# A nanobody against Ribonuclease VapC

The target, Ribonuclease VapC: MAARSFIDTNVLVYAQASDAPTKQRAALAVLKRLYEGAEGVLSTQVLQEYCNVALKKLRLPAQQVRVQLDLYEQFEVIQVTPAIIRVGLDLHQTRSVSFYEALILASAQTAGCGVLFSEDLNTGEVIGGVRIVNPFADL

The starting nanobody, numbered sequentially along its chain: QVQLQESGGGLVQPGGSLRLSCAASGSIFGLAVMGWYRQPPGKQREWVATIFNEEFIFYADSVKGRFAISRDNAKNTVYLQMNDLKPEDTAVYYCNAKYLGVQSWGQGTQVTVSS

Predicted structure:
Amino acid sequence: MAARSFIDTNVLVYAQASDAPTKQRAALAVLKRLYEGAEGVLSTQVLQEYCNVALKKLRLPAQQVRVQLDLYEQFEVIQVTPAIIRVGLDLHQTRSVSFYEALILASAQTAGCGVLFSEDLNTGEVIGGVRIVNPFADL
Amino acid sequence: QVQLQESGGGLVQPGGSLRLSCAASGSIFGLAVMGWYRQPPGKQREWVATIFNEEFIFYADSVKGRFAISRDNAKNTVYLQMNDLKPEDTAVYYCNAKYLGVQSWGQGTQVTVSS
Repeated sequence: MAARSFIDTNVLVYAQASDAPTKQRAALAVLKRLYEGAEGVLSTQVLQEYCNVALKKLRLPAQQVRVQLDLYEQFEVIQVTPAIIRVGLDLHQTRSVSFYEALILASAQTAGCGVLFSEDLNTGEVIGGVRIVNPFADL
Repeated sequence: QVQLQESGGGLVQPGGSLRLSCAASGSIFGLAVMGWYRQPPGKQREWVATIFNEEFIFYADSVKGRFAISRDNAKNTVYLQMNDLKPEDTAVYYCNAKYLGVQSWGQGTQVTVSS
């Protein structure tokens, strides 16, 4: 079966960050690979967090964010369910991760992803069967 | 809500080239996620290429290096340049637009690669 990789919010944010071109290129390379291989997974939490960052920090107009969602929804989008929340609580309790990072991991684990692409966690670490890859670690 | 009309299909020999066009009506062109899909005889529709902007262009493995998707916002048109065509590329090719959560499909154009 095809590999499945989970995309954290910061990858989407850096793909739009023209003022950080090295990180932007790294984020775009991840997205390109995952789109073309039909391997990319993200969650409604990732979309919510992206919208918030895009509106408040990137100061994008809401209409632009709406059309960006058309692109990101081409990936597999999973819902954050109460079951995922409970997995996230377990991961938060048993690991050194914040709750919202634990929800990202819980979503990746529940979706059957072998990899999570994220800046916010230690690259190379394996949590709940999910290997964390920071595509920005050597930049 | 978007009307899409494909053109440029036809019969071509292996190794040949064709350029498909997809004309879009309405005010949404330039912001839509545009794509090409194809349905080979007796098979399910499969994805070929997607373009959002110059940074976000994607291809299926089977066409990478041979096909190029592009858009001309002034003409509200998306193109698919198909080079080094193979019999396996024989299919009805469909244009697709995704805008504000709504998909639109064209009626398709036939491409036949045969000697």

Every structure and binding outcome here is predicted by computation, and none is measured.

## CDR2 and the target's hydrophobic patch

Q: Is Phe52→Leu, in the binder's CDR2, a predicted upgrade or downgrade for binding?

A: An upgrade, and this candidate becomes the parent, the design on which further substitutions are made. Phe52 rests against target Val67 and Leu71. Leucine keeps the Val67 contact, while binder Phe58 now reaches Leu71. The smaller side chain may let its neighbours settle against this hydrophobic patch.

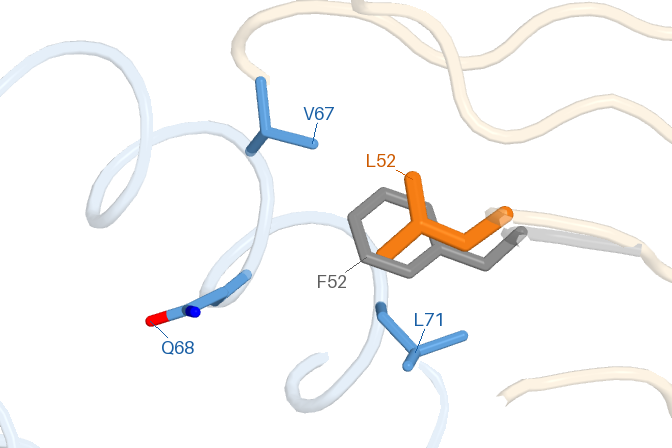
Phe52→Leu beside target Val67, Gln68 and Leu71, with the old side chain gray, the new one orange and target residues blue. Dashes in these pictures mark polar contacts in a single prediction; the text follows the consensus of the predictions, so the two can differ.

## CDR1 and CDR3 around target Gln63

Q: Is Tyr99→Trp, in CDR3, predicted to help or hurt?

A: It hurts, so the parent stays. Tyr99 makes a hydrogen bond to target Gln63, whereas tryptophan lies against target Val67 without that bond. The bigger ring apparently cannot make up for the loss, even with an added contact between binder Lys64 and target Glu36.

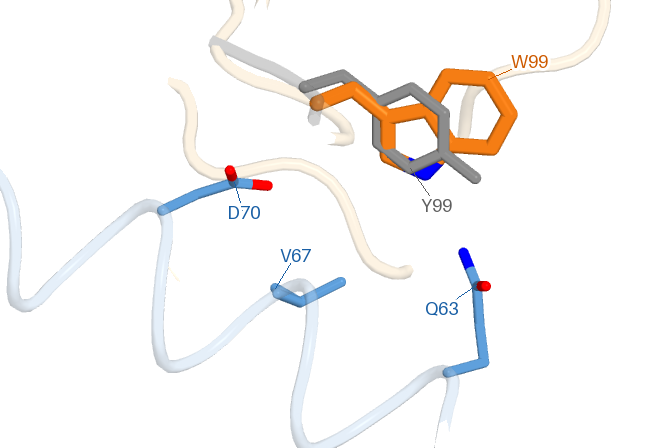
Tyr99→Trp with target Gln63, Val67 and Asp70.

Q: Does Leu31→Asn, in CDR1, impair predicted binding?

A: Yes, and leucine is kept. Binder Leu31 touches target Gln63 and Val67, but asparagine reaches only Val67. A polar amide is probably a poorer partner for that nonpolar side chain.

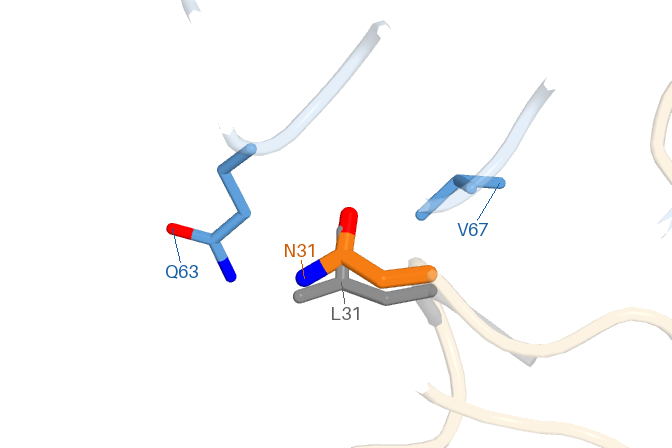
Binder Leu31→Asn with target Gln63 and Val67.

Q: Should we expect Tyr99→Phe to leave binding intact, or change it?

A: Expect a change for the worse, so tyrosine stays. Phenylalanine lacks the hydroxyl, loses the hydrogen bond and only grazes target Gln63 and Asp70. Both aromatic replacements give up the bond to Gln63, which suggests that a ring alone is not enough here.

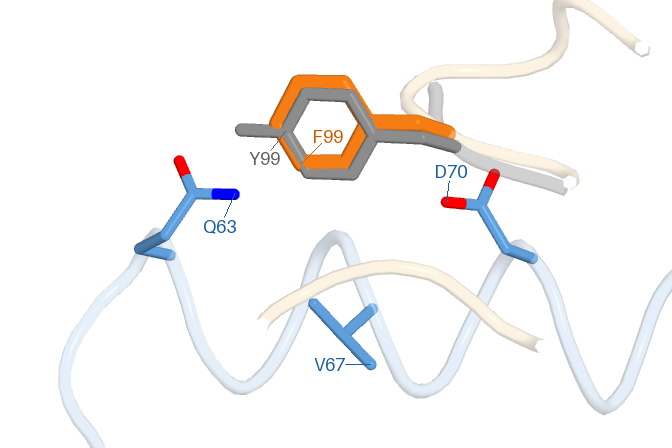
Tyr99→Phe with target Gln63, Val67 and Asp70.

## The target's Tyr35 and Arg66 regions

Q: Does Phe58→Gly, in CDR2, make the nanobody a weaker predicted binder?

A: Yes, far weaker, and the candidate is dropped. Phe58 lies against target Lys32, Tyr35, Glu36 and Leu71, spanning two helical stretches. With glycine, the nanobody cannot be placed reliably on the target. Removing the ring probably takes away a central support of the interface.

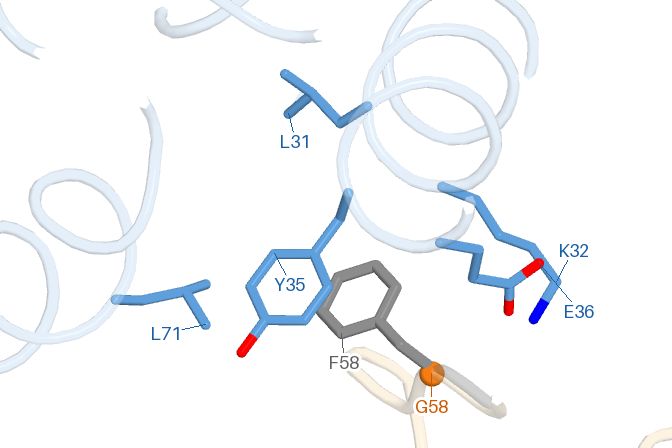
Phe58→Gly laid onto the parent's pose, with target Leu31, Lys32, Tyr35, Glu36 and Leu71.

Q: Are Ala32→Ser in CDR1, Glu55→Leu in CDR2 and Leu100→Asp in CDR3 together a predicted upgrade or downgrade?

A: An upgrade, and all three enter the parent. Ser32 brushes target Val67, where alanine has no lasting contact. Position 55 trades a hydrogen bond to target Gln24 for nonpolar contact with target Leu28. Asp100 keeps the backbone hydrogen bond to target Asp70 and turns a simple contact with target Arg66 into a salt bridge. The last two changes look chemically well matched, but this candidate cannot apportion the credit.

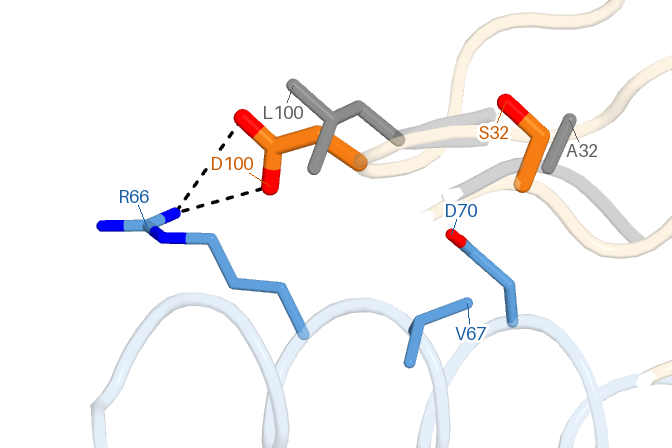
Leu100→Asp and Ala32→Ser with target Arg66, Val67 and Asp70.

Q: Does Gln103→Asn, in CDR3, help or hurt in the prediction?

A: Neither, and the parent keeps glutamine. Neither amide holds a contact with the target, so shortening the side chain presumably leaves the interface alone.

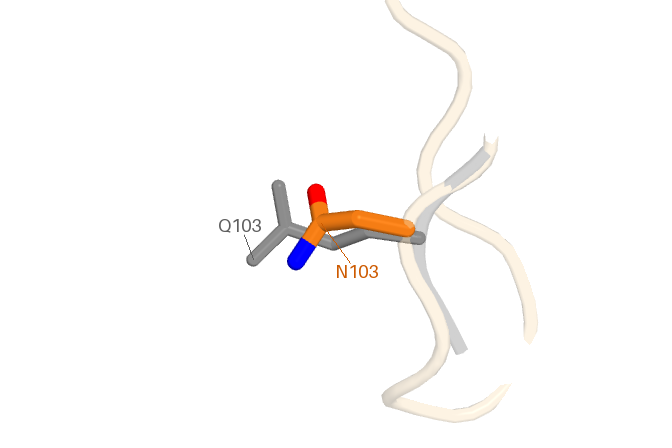
Gln103→Asn, with no target residue near enough to draw.

Q: Do Thr50→Phe in CDR2 and Asp100→His in CDR3 impair modelled binding?

A: Yes, severely, and neither is kept. In the parent, Thr50 both touches and hydrogen-bonds to target Tyr35, while Asp100 pairs with target Arg66. The candidate yields no trustworthy arrangement of the complex. Phenylalanine adds bulk and removes a hydroxyl, and histidine removes the negative charge, so either or both could be responsible.

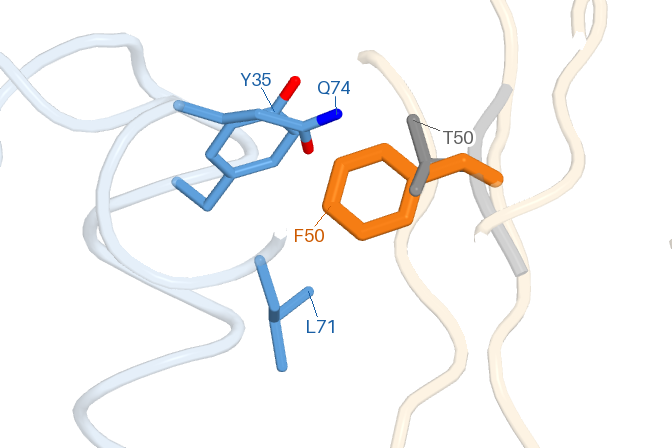
Thr50→Phe with target Tyr35, Leu71 and Gln74.

## The binder's core and the surface around target Leu71

Q: Should we expect the binder substitutions Leu31→Val, Thr50→Ile and Leu52→Met to leave binding intact, or change it?

A: Expect a change for the worse, and the parent stands. Position 31 shifts from target Gln63 to Val67. Ile50 still touches target Tyr35 but cannot hydrogen-bond to it, and Met52 reaches beyond Val67 to target Gln68 and Leu71. Binder Phe56, Lys64 and Tyr99 also gain contacts. The lost hydrogen bond may outweigh the extra packing, though no substitution is isolated here.

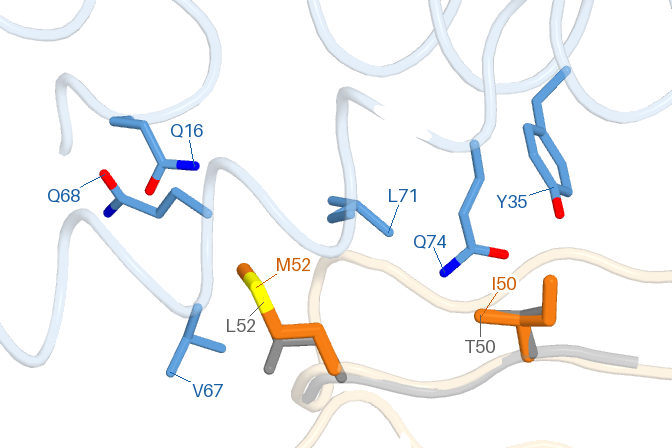
Leu52→Met and Thr50→Ile with target Gln16, Tyr35, Val67, Gln68, Leu71 and Gln74.

Q: Does Met34→Leu, in CDR1, weaken predicted binding?

A: No, it is essentially unchanged, and methionine stays. Neither residue engages the target. This position usually points into a nanobody's core, where one hydrophobic side chain can plausibly replace another.

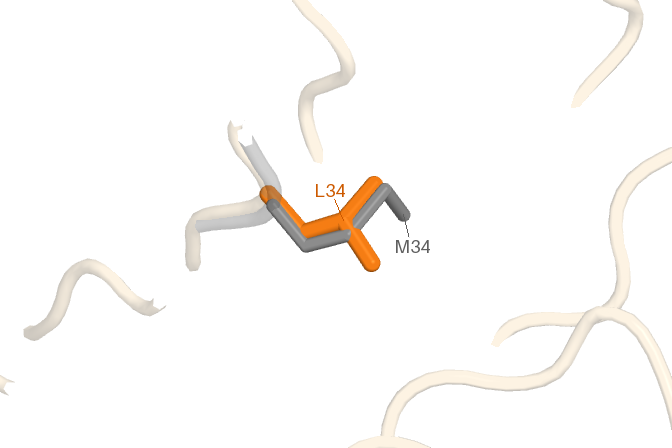
Met34→Leu, with no target residue close enough to show.

Q: Is Lys98→Asn, in CDR3, an upgrade or a downgrade for computed binding?

A: A downgrade, so lysine remains. Lys98 hydrogen-bonds to target Gln74, while asparagine only skims Asp70 and Gln74, probably because it is too short. New contacts from binder Leu31 to target Val67 and from binder Phe56 to target Gln16 do not compensate.

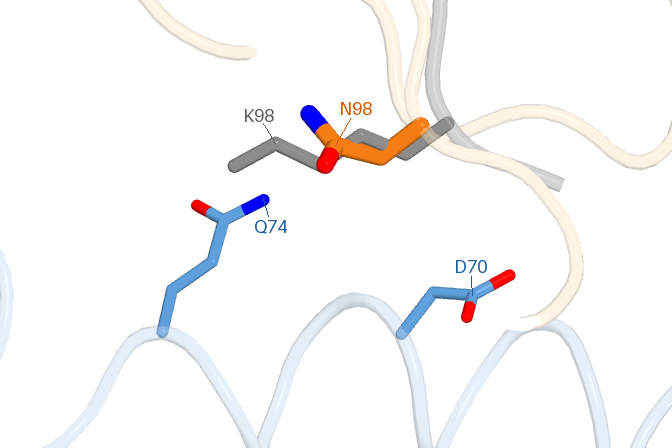
Lys98→Asn with target Asp70 and Gln74.

Q: Are Ser32→Gly in CDR1 and Phe56→Leu in CDR2 predicted to help or hurt?

A: They help, and this candidate becomes the parent. Gly32, like serine, only brushes target Val67. Leu56 gives up target Ala15 but holds Leu28 and Leu71, and binder Leu52 now meets Leu71 too. A smaller residue at 56 may let CDR2 sit more snugly, or glycine may ease the CDR1 backbone; their effects cannot be separated.

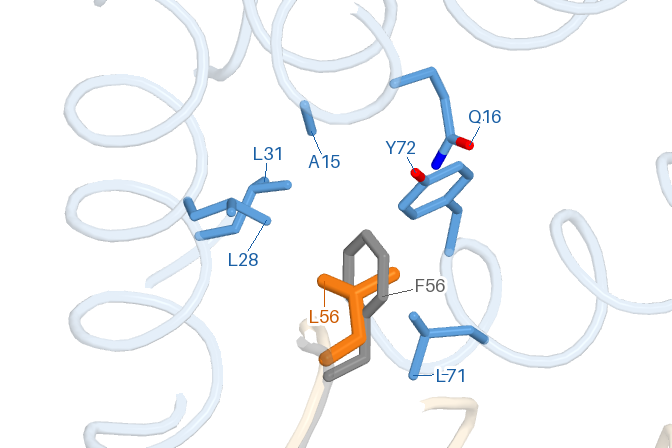
Phe56→Leu with target Ala15, Gln16, Leu28, Leu31, Leu71 and Tyr72.

## The charged edges and the patch between them

Q: Do Ile28→Val and Leu31→Trp in CDR1, with Tyr59→Asp in CDR2, impair predicted binding?

A: No, it is left about intact, and the parent is retained. Binder position 28 stays off the target, and Trp31, like leucine in this parent, makes only glancing contact. Asp59 keeps the backbone hydrogen bond to target Glu36, which needs no particular side chain. It also brings like charges together, as does binder Lys64 approaching target Lys32, but the combination shows no net cost.

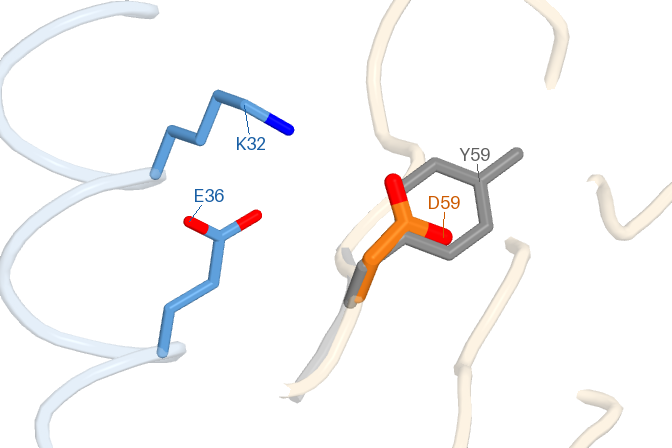
Tyr59→Asp with target Lys32 and Glu36.

Q: Should we expect Asp100→Val to preserve binding, or change it?

A: Expect a large change for the worse, so aspartate stays. Asp100 lies along target Arg66, forms a salt bridge with it and bonds through its backbone to target Asp70. With valine, no dependable complex emerges. The lost charge probably matters, but the starting design manages with leucine, so valine's branching next to the backbone may also fit poorly.

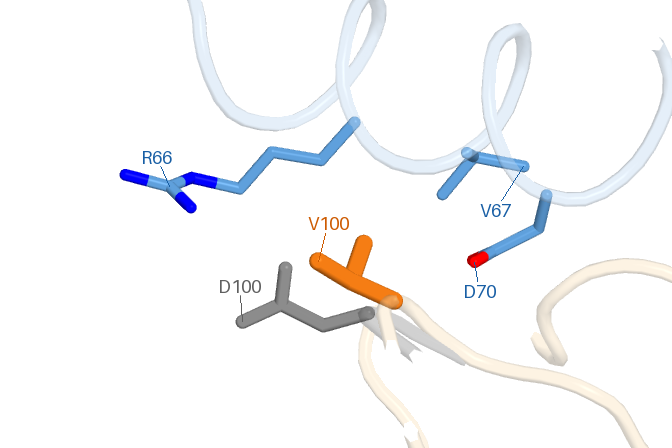
Asp100→Val laid onto the parent's pose, with target Arg66, Val67 and Asp70.

Q: Do Ile28→Gln and Val33→Trp, both in CDR1, make a weaker predicted binder?

A: Yes, weaker, and both are discarded. Binder position 28 again has no stable contact. Val33 sits against target Asp70 and Leu71, whereas tryptophan touches Val67 and Leu71 and hydrogen-bonds to the Val67 backbone. Binder Lys98 gains contact with Asp70, but Thr50, Leu52 and Leu55 lose their packing against target Tyr35, Leu71 and Leu28, respectively. The large ring plausibly props CDR2 away from the surface.

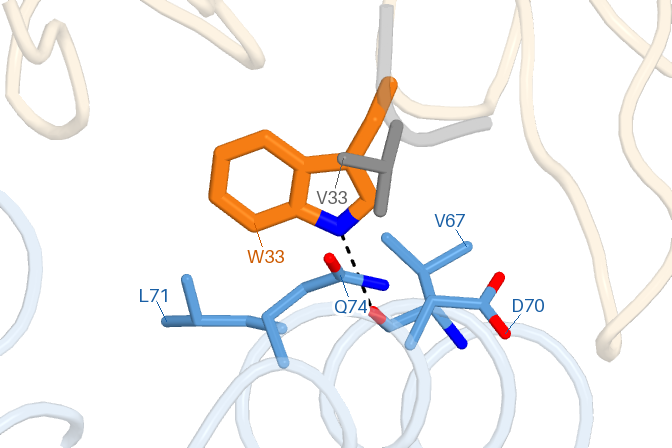
Val33→Trp with target Val67, Asp70, Leu71 and Gln74.

Q: On the present parent, is Met34→Leu a predicted upgrade or downgrade?

A: Neither; it is a sideways move and is not adopted. As before, both side chains lack any steady contact with the target.

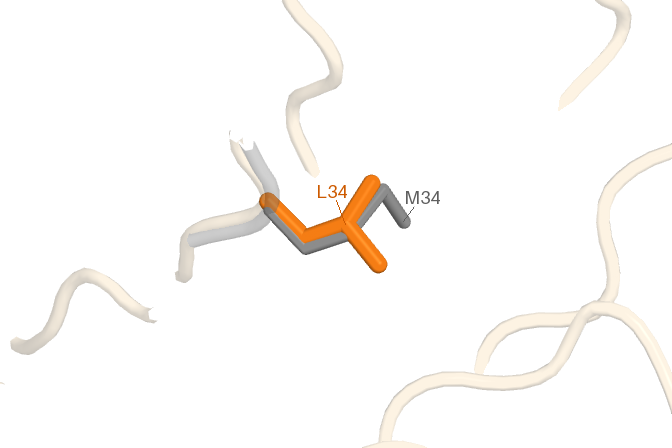
Met34→Leu, with no target residue within drawing range.

Q: Does Asp100→Glu help or hurt modelled binding?

A: Neither, and the parent keeps aspartate. Glutamate reproduces the packing and salt bridge with target Arg66, along with the backbone bond to target Asp70. The long, flexible arginine seems able to meet an acid of either length.

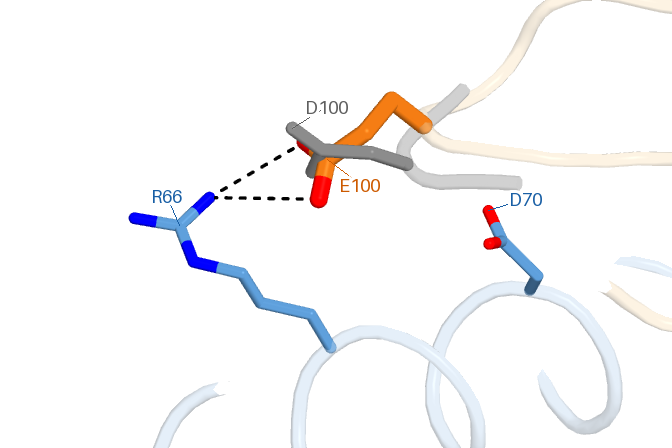
Asp100→Glu with target Arg66 and Asp70.

Q: Do the binder substitutions Ile28→Asp, Leu52→Phe and Leu56→Phe impair predicted binding?

A: Yes, and the parent stands. Position 28 remains out of contact. Both rings keep the leucines' partners, with Phe52 adding target Gln68 and Phe56 adding target Ala15 and Gln16. However, binder Phe58 loses target Leu71, and Lys98 leaves target Gln74 for Asp70 and a salt bridge with Glu73. This fits the idea that bulk at 52 keeps Phe58 from Leu71, though any of the three substitutions could contribute.

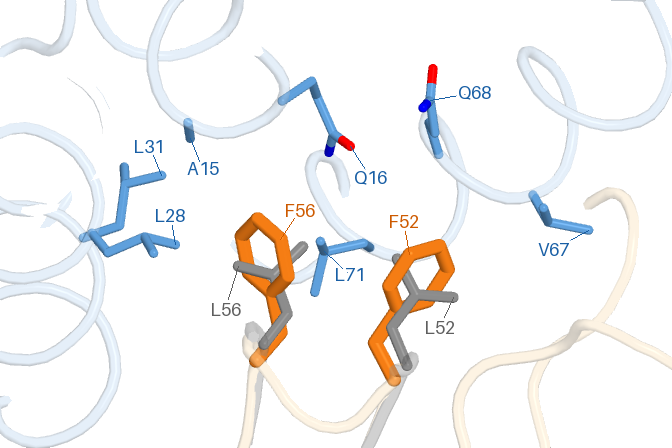
Leu56→Phe and Leu52→Phe with target Ala15, Gln16, Leu28, Leu31, Val67, Gln68 and Leu71.

## The whole interface

The best design overall: QVQLQESGGGLVQPGGSLRLSCAASGSIFGLGVMGWYRQPPGKQREWVATILNELLIFYADSVKGRFAISRDNAKNTVYLQMNDLKPEDTAVYYCNAKYDGVQSWGQGTQVTVSS

It differs from the start by Ala32→Gly, Phe52→Leu, Glu55→Leu, Phe56→Leu and Leu100→Asp. Its predicted binding is far better, and its interface is modelled with confidence.

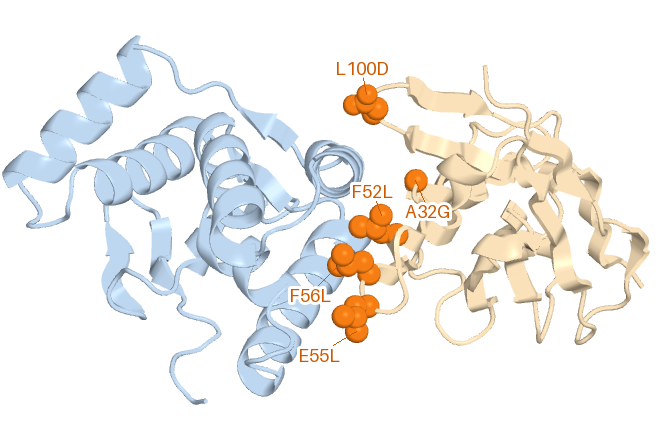
The final complex, with the target pale blue, the binder pale orange and side chains that differ from the start as orange spheres.

The predictions favor moderately sized hydrophobic side chains over the target's Leu28, Val67 and Leu71, supplied by binder Val33, Leu52, Leu55 and Leu56. Beside them, they favor keeping the ring of Phe58, which spans target Lys32, Tyr35, Glu36 and Leu71. Framework Trp47 also covers Tyr35 and Glu36, and Lys64 forms a salt bridge with Glu36, though neither binder residue is varied.

Around this patch, the favored designs keep specific polar partners: Thr50 for target Tyr35, a long Lys98 for target Gln74, the Tyr99 hydroxyl for target Gln63, and aspartate or glutamate at 100 for target Arg66. Backbone hydrogen bonds tie binder position 59 to target Glu36, and positions 100 and 101 to target Asp70. Conservative substitutions at binder positions 34 and 103 make little difference.

The predictions argue most strongly against glycine at 58, valine at 100, and Phe50 combined with His100. They also disfavor asparagine at 31 or 98, other aromatic rings at 99, and combinations that put large rings at 33, 52 or 56, where new contacts come at the expense of existing ones.